# Substitutions in a minibinder against a sulfurtransferase

The target, a sulfurtransferase from an Acidiferrobacteraceae bacterium, presents a helix on which aromatic side chains lie beside a run of carboxylates. A binder must cover the nonpolar rings without stranding the neighbouring charges away from water or polar partners. All structures and binding effects described here are computed predictions, not experimental measurements.

Target sequence: MVENVWFLVDQAEEQIDVLSVEEFENEISAGTAVGLDIRDTRDRIRQGVIANTLHAPRGMLEFLVDPNSGYHDSMFDPSKRYILYCGLGGQSALAAKTMLEMGYKNVGHLGPGLTGWGEAGKPIDTVDK

Starting binder, 82 residues: SLMKEALKYILKNVENERIREFAEEALKRVGKGISVNERYEIYGEIKRAAYSLPKEIGEPILEILKALKKELRKEYEEEKRQ

Each mutant is compared with the parent sequence, meaning the best design up to that point.

## 1. S52E

S52, in binder helix 3, rests against target P112 and G116. Its substitution with glutamate is predicted to be neutral. E52 only grazes target T115 and E119, and binder R48 and Y51 lose some packing, which leaves the neutral result unexplained. Serine stays.

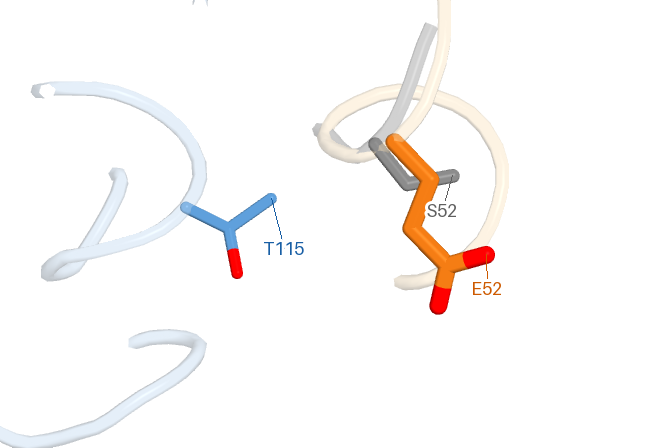
S52E near target T115, with the old binder overlaid on the new pose; in close-ups the old side chain is gray, the new one orange and target residues blue. In every panel, a dashed line is a polar contact in that particular model; the text follows the consensus of the predictions, so the two can differ.

## 2. P54A

Binder loop residue P54 brushes target E22. With alanine here, predicted binding is essentially unchanged. A54 has no persistent target contact, suggesting that this edge contributes little, and proline is kept.

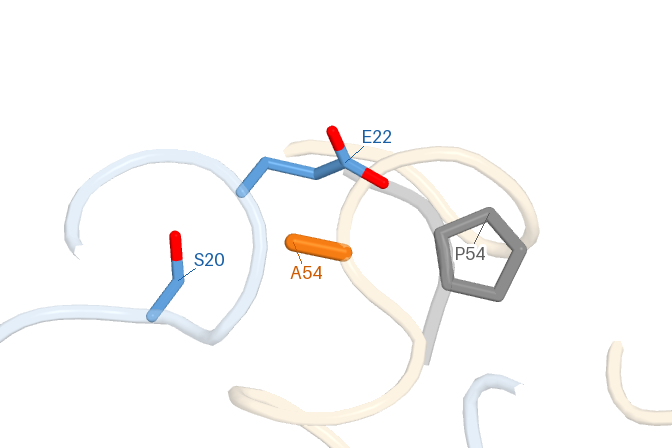
P54A with target S20 and E22.

## 3. K47Q

K47, in binder helix 3, forms salt bridges with target D10 and E13. The glutamine mutant scores about level with the parent sequence. It cannot be placed reliably on the target, however, so the tie is weak evidence that the charge is dispensable. Lysine remains.

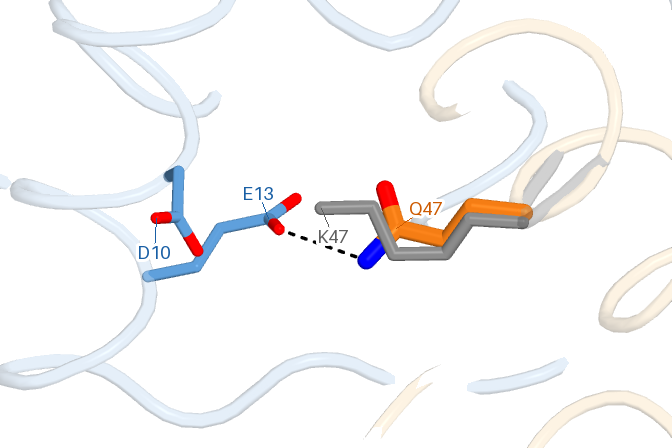
K47Q with target D10 and E13.

## 4. Y76K

Y76, in binder helix 4, lies against target M1, N4 and F7 and hydrogen-bonds to E3 and the N4 backbone. Lysine is predicted to be neutral. Its binding geometry is uncertain, so whether it replaces any of these contacts is unknown. Tyrosine is retained.

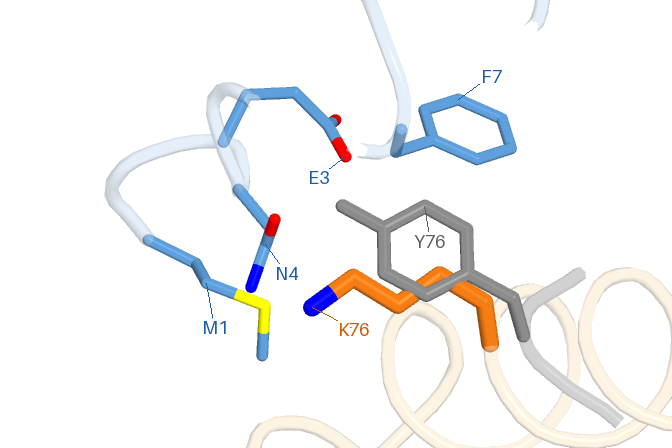
Y76K with target M1, E3, N4 and F7.

## 5. R73Y

R73, in binder helix 4, pairs with the carboxylates of target D10 and E14. Tyrosine is predicted to strengthen binding greatly. Y73 gives up the salt bridges and packs against target F7; elsewhere, binder R18 gains packing on target E119 and binder R48 loses it on target L88. Covering an aromatic ring probably repays more than these ion pairs, especially with binder K47 and K69 nearby to offset the acids. R73Y enters the parent sequence.

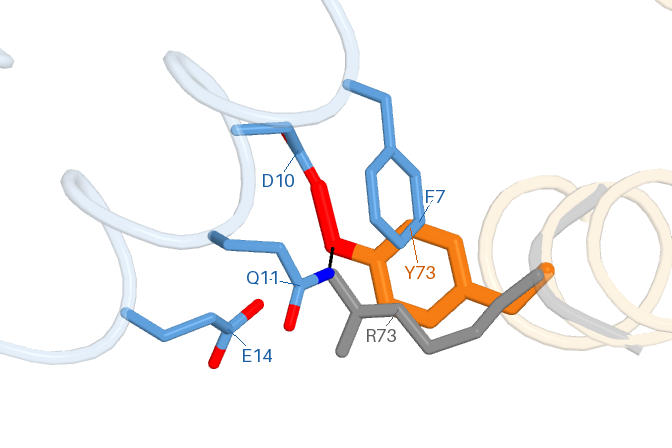
R73Y with target F7, D10, Q11 and E14.

## 6. R18M

R18, in binder helix 2, lies along target E119 and forms a salt bridge with it. The methionine mutant scores far below the parent sequence. No dependable pose emerges, but methionine cannot pair with a carboxylate, and losing that anchor is a plausible cause. Arginine stays.

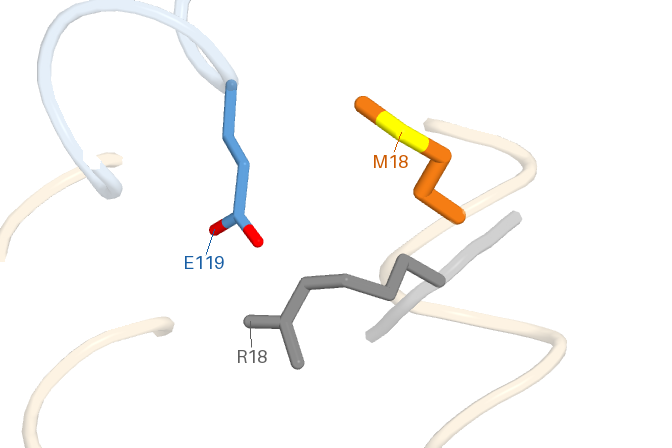
R18M with target E119.

## 7. N16K

Binder loop residue N16 hydrogen-bonds to the backbone of target E119. Lysine leaves predicted binding about the same. K16 preserves that bond and packs on E119, while binder R18 loses its packing there and binder K69 gains a salt bridge to target D10. These changes may cancel, and asparagine is kept.

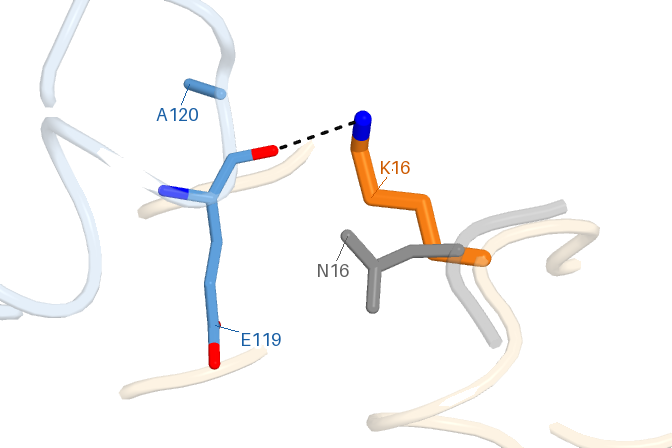
N16K with target E119 and A120.

## 8. K47V and Y76R

Binder K47 bridges target D10 and E13, while binder Y76 packs on target N4 and F7 and hydrogen-bonds to E3 and the N4 backbone. Replacing them with valine and arginine makes predicted binding much weaker. The complex cannot be modelled with confidence. Valine removes a countercharge and arginine removes a ring, but this mutant cannot separate the effects. Neither is adopted.

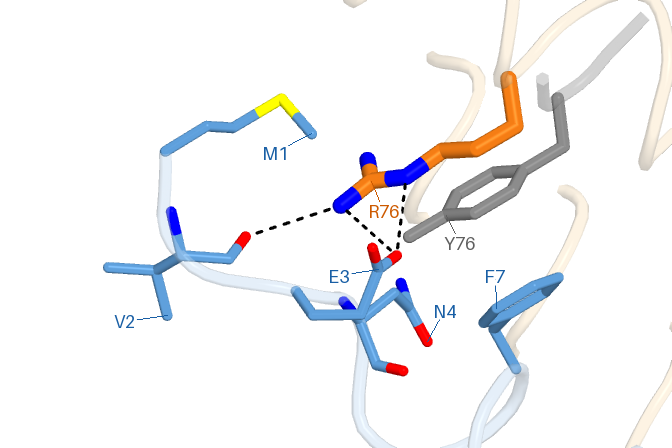
Y76R with target M1, V2, E3, N4 and F7.

## 9. K47R

This substitution retains the positive charge with which binder K47 engages target D10 and E13. It is predicted to be strongly deleterious. R47 keeps the E13 salt bridge but leaves D10 and hydrogen-bonds to the target G111 backbone, while binder R48 regains packing on target L88. Charge alone seems insufficient in this parent sequence: the compact ammonium group of lysine may fit between the acids better than a broad guanidinium. K47 remains.

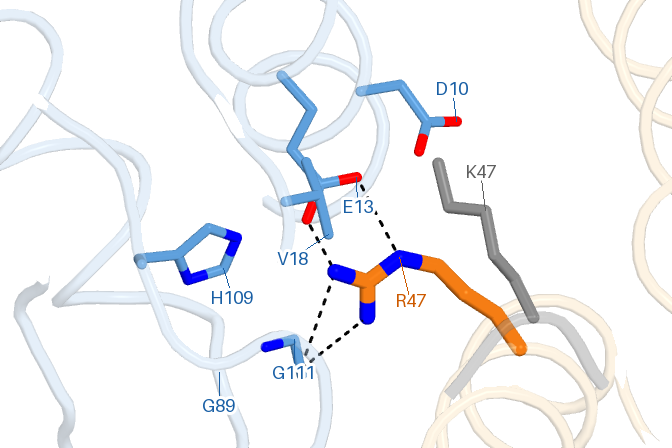
K47R with target D10, E13, V18, G89, H109 and G111.

## 10. E17P and Y40F

E17, in binder helix 2, has no lasting target contact; Y40, in helix 3, packs on target F7 and D10 and hydrogen-bonds to D10. The double mutant is superior by the score. P17 also stays off the target, F40 keeps the F7 contact, and binder K69 gains a salt bridge to target D10. Removing the hydroxyl may free D10 for a charged partner, or proline may stiffen the start of helix 2. Both substitutions are carried forward, with their separate contributions unknown.

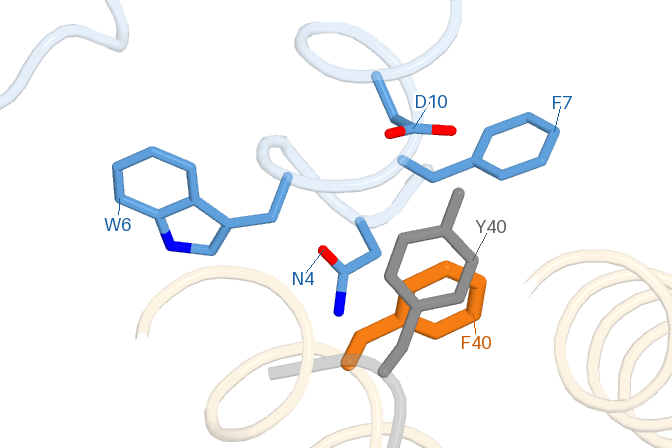
Y40F with target N4, W6, F7 and D10.

## 11. K8E and Y76R

K8, in binder helix 1, makes no stable target contact, whereas binder Y76 engages target M1, E3, N4 and F7. Together the substitutions are predicted to be neutral. E8 remains off the interface, while R76 packs on F7 and takes over the E3 salt bridge from binder K80. Binder E41 also gains contact with target W6. Arginine thus appears tolerable at 76, which points toward K47V as the larger liability in mutant 8, although the backgrounds differ. The parent sequence is unchanged.

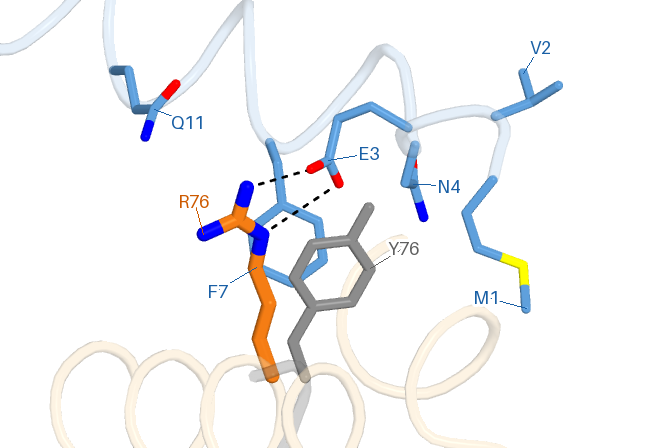
Y76R with target M1, V2, E3, N4, F7 and Q11.

## 12. K47E

Glutamate reverses the charge of binder K47, the partner of target D10 and E13. This is predicted to weaken binding sharply. The mutant has no trustworthy pose, but repulsion among carboxylates is a likely explanation. Lysine is kept.

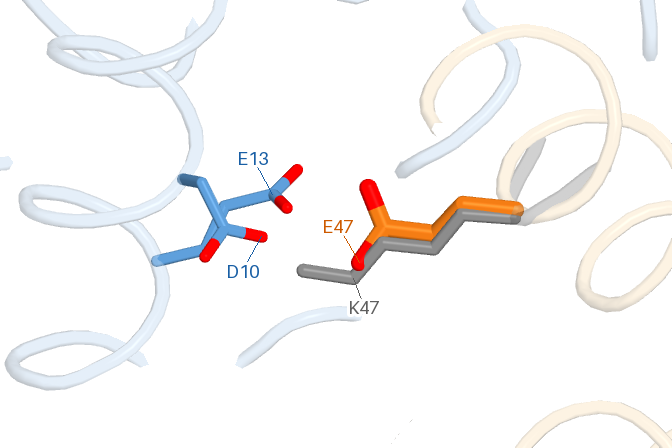
K47E overlaid on the earlier design's pose, with target D10 and E13.

## 13. E79Y

E79, in binder helix 4, has no consistent contact with the target. The tyrosine mutant scores above the parent sequence. Y79 packs against target M1, although binder R18 loses its packing on target E119. The ring may offer the methionine a nonpolar surface, and removing a negative charge may also help against this acidic target. E79Y is adopted.

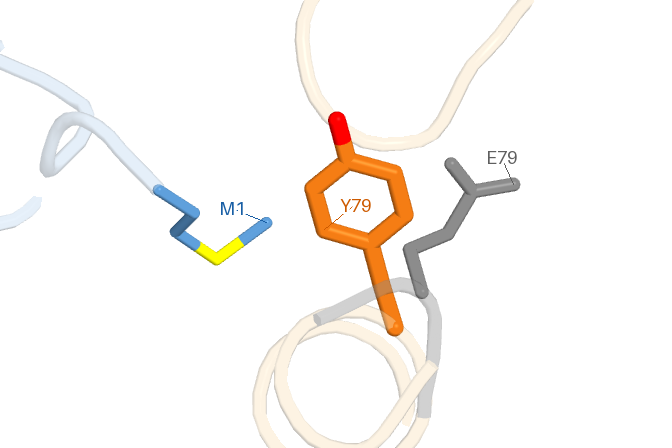
E79Y with target M1.

## 14. R29K

R29, in binder helix 2, lies outside the interface. Predicted binding is about equal with lysine. K29 likewise makes no lasting contact, consistent with a tolerant position, though the hydrogen bond from binder Y73 to target Q11 disappears. Arginine stays.

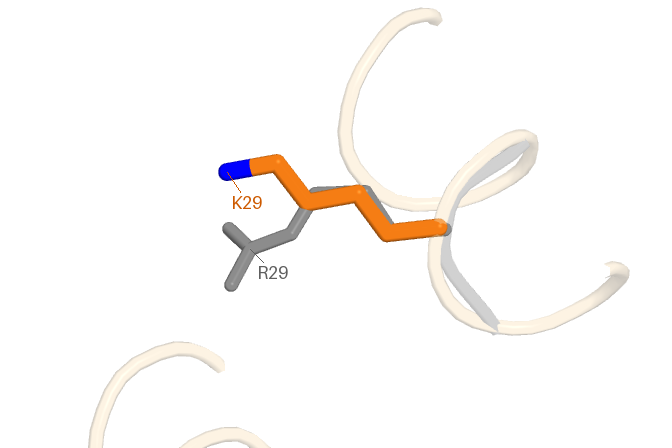
R29K, with no target residue close enough to be drawn.

## 15. Y73L

In the current parent sequence, binder Y73 packs on target F7, D10 and Q11 and hydrogen-bonds to the latter two. Leucine is inferior by the score. L73 touches only F7, while binder K69 gains packing on target D10. Tyrosine probably suits this boundary because its ring covers nonpolar surface while its hydroxyl reaches polar neighbours. It is retained.

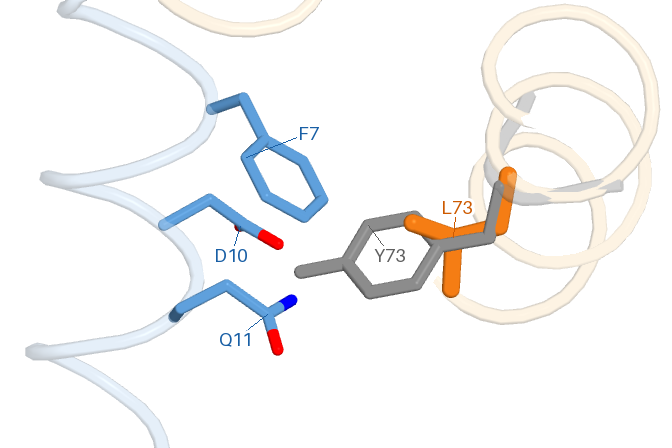
Y73L with target F7, D10 and Q11.

## 16. G44A

G44, in binder helix 3, has no side chain and no regular target contact. Alanine is predicted to be beneficial. Its methyl group packs on target W6, which binder F40 now also reaches. At target E119, binder N16 adds a hydrogen bond and binder R18 recovers its packing. The methyl probably fills a small gap beside the indole and may also stabilize the helix. G44A joins the parent sequence.

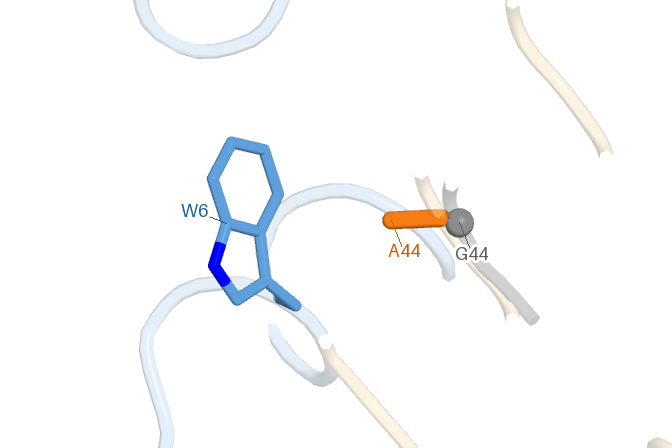
G44A with target W6.

## 17. N16L and F40Y

Binder N16 hydrogen-bonds to the side chain and backbone of target E119, and binder F40 packs on target N4, W6 and F7. Predicted binding is weaker with leucine and tyrosine in their places. L16 merely skims E119, and Y40 retains only F7. Binder Y73 also loses its hydrogen bond to target Q11, while binder K69 gains packing on target D10. Either the lost bonds at 16 or the reduced packing at 40 could be responsible. Neither substitution is kept.

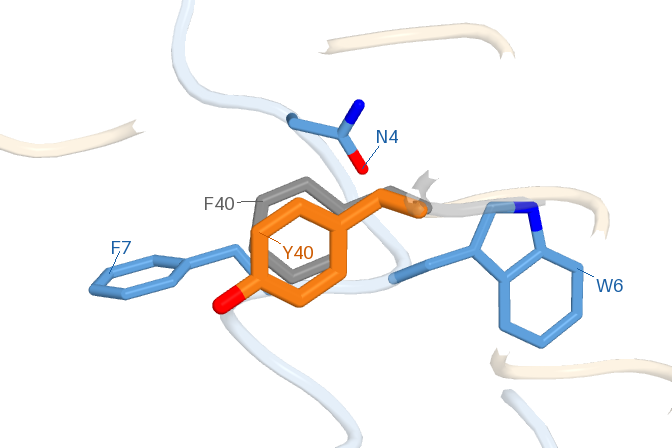
F40Y with target N4, W6 and F7.

## Final design and target preferences

The best design is mutant 16, which carries E17P, Y40F, G44A, R73Y and E79Y. It scores far above the starting binder, and its interface is predicted with confidence.

Final sequence: SLMKEALKYILKNVENPRIREFAEEALKRVGKGISVNERFEIYAEIKRAAYSLPKEIGEPILEILKALKKELYKEYEEYKRQ

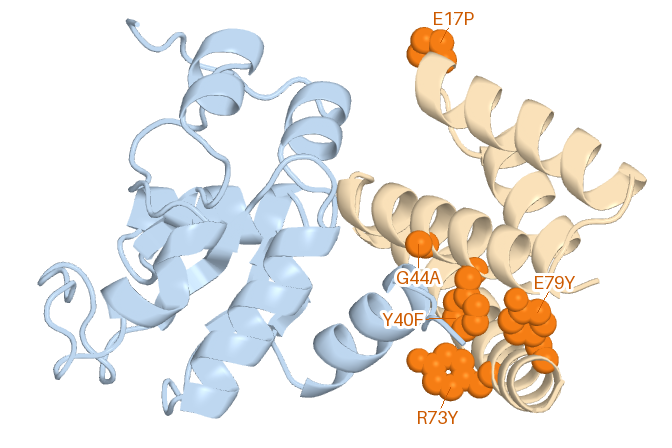
The final complex, with the target pale blue, the binder pale orange and side chains that differ from the start shown as orange spheres.

The predictions favor nonpolar cover for target W6 and F7: alanine at binder position 44, tyrosine at 73 to reach D10 and Q11 as well, and probably phenylalanine at 40, which was never changed alone. Near the target's N terminus, binder 76 accepts tyrosine and apparently arginine. Tyrosine is preferred to glutamate at 79, although its M1 contact does not persist in the final model. Binder R48, Y51 and S52 cover the region around target P112; of these, only S52 was varied.

The target's acids call for well-placed partners: lysine at binder 47 for D10 and E13, arginine at 18 for E119, and probably a hydrogen-bonding residue at 16, with binder K69 and K80 supplying further salt bridges. The predictions argue against glutamate, arginine and probably valine at 47, methionine at 18, and leucine or the original arginine at 73.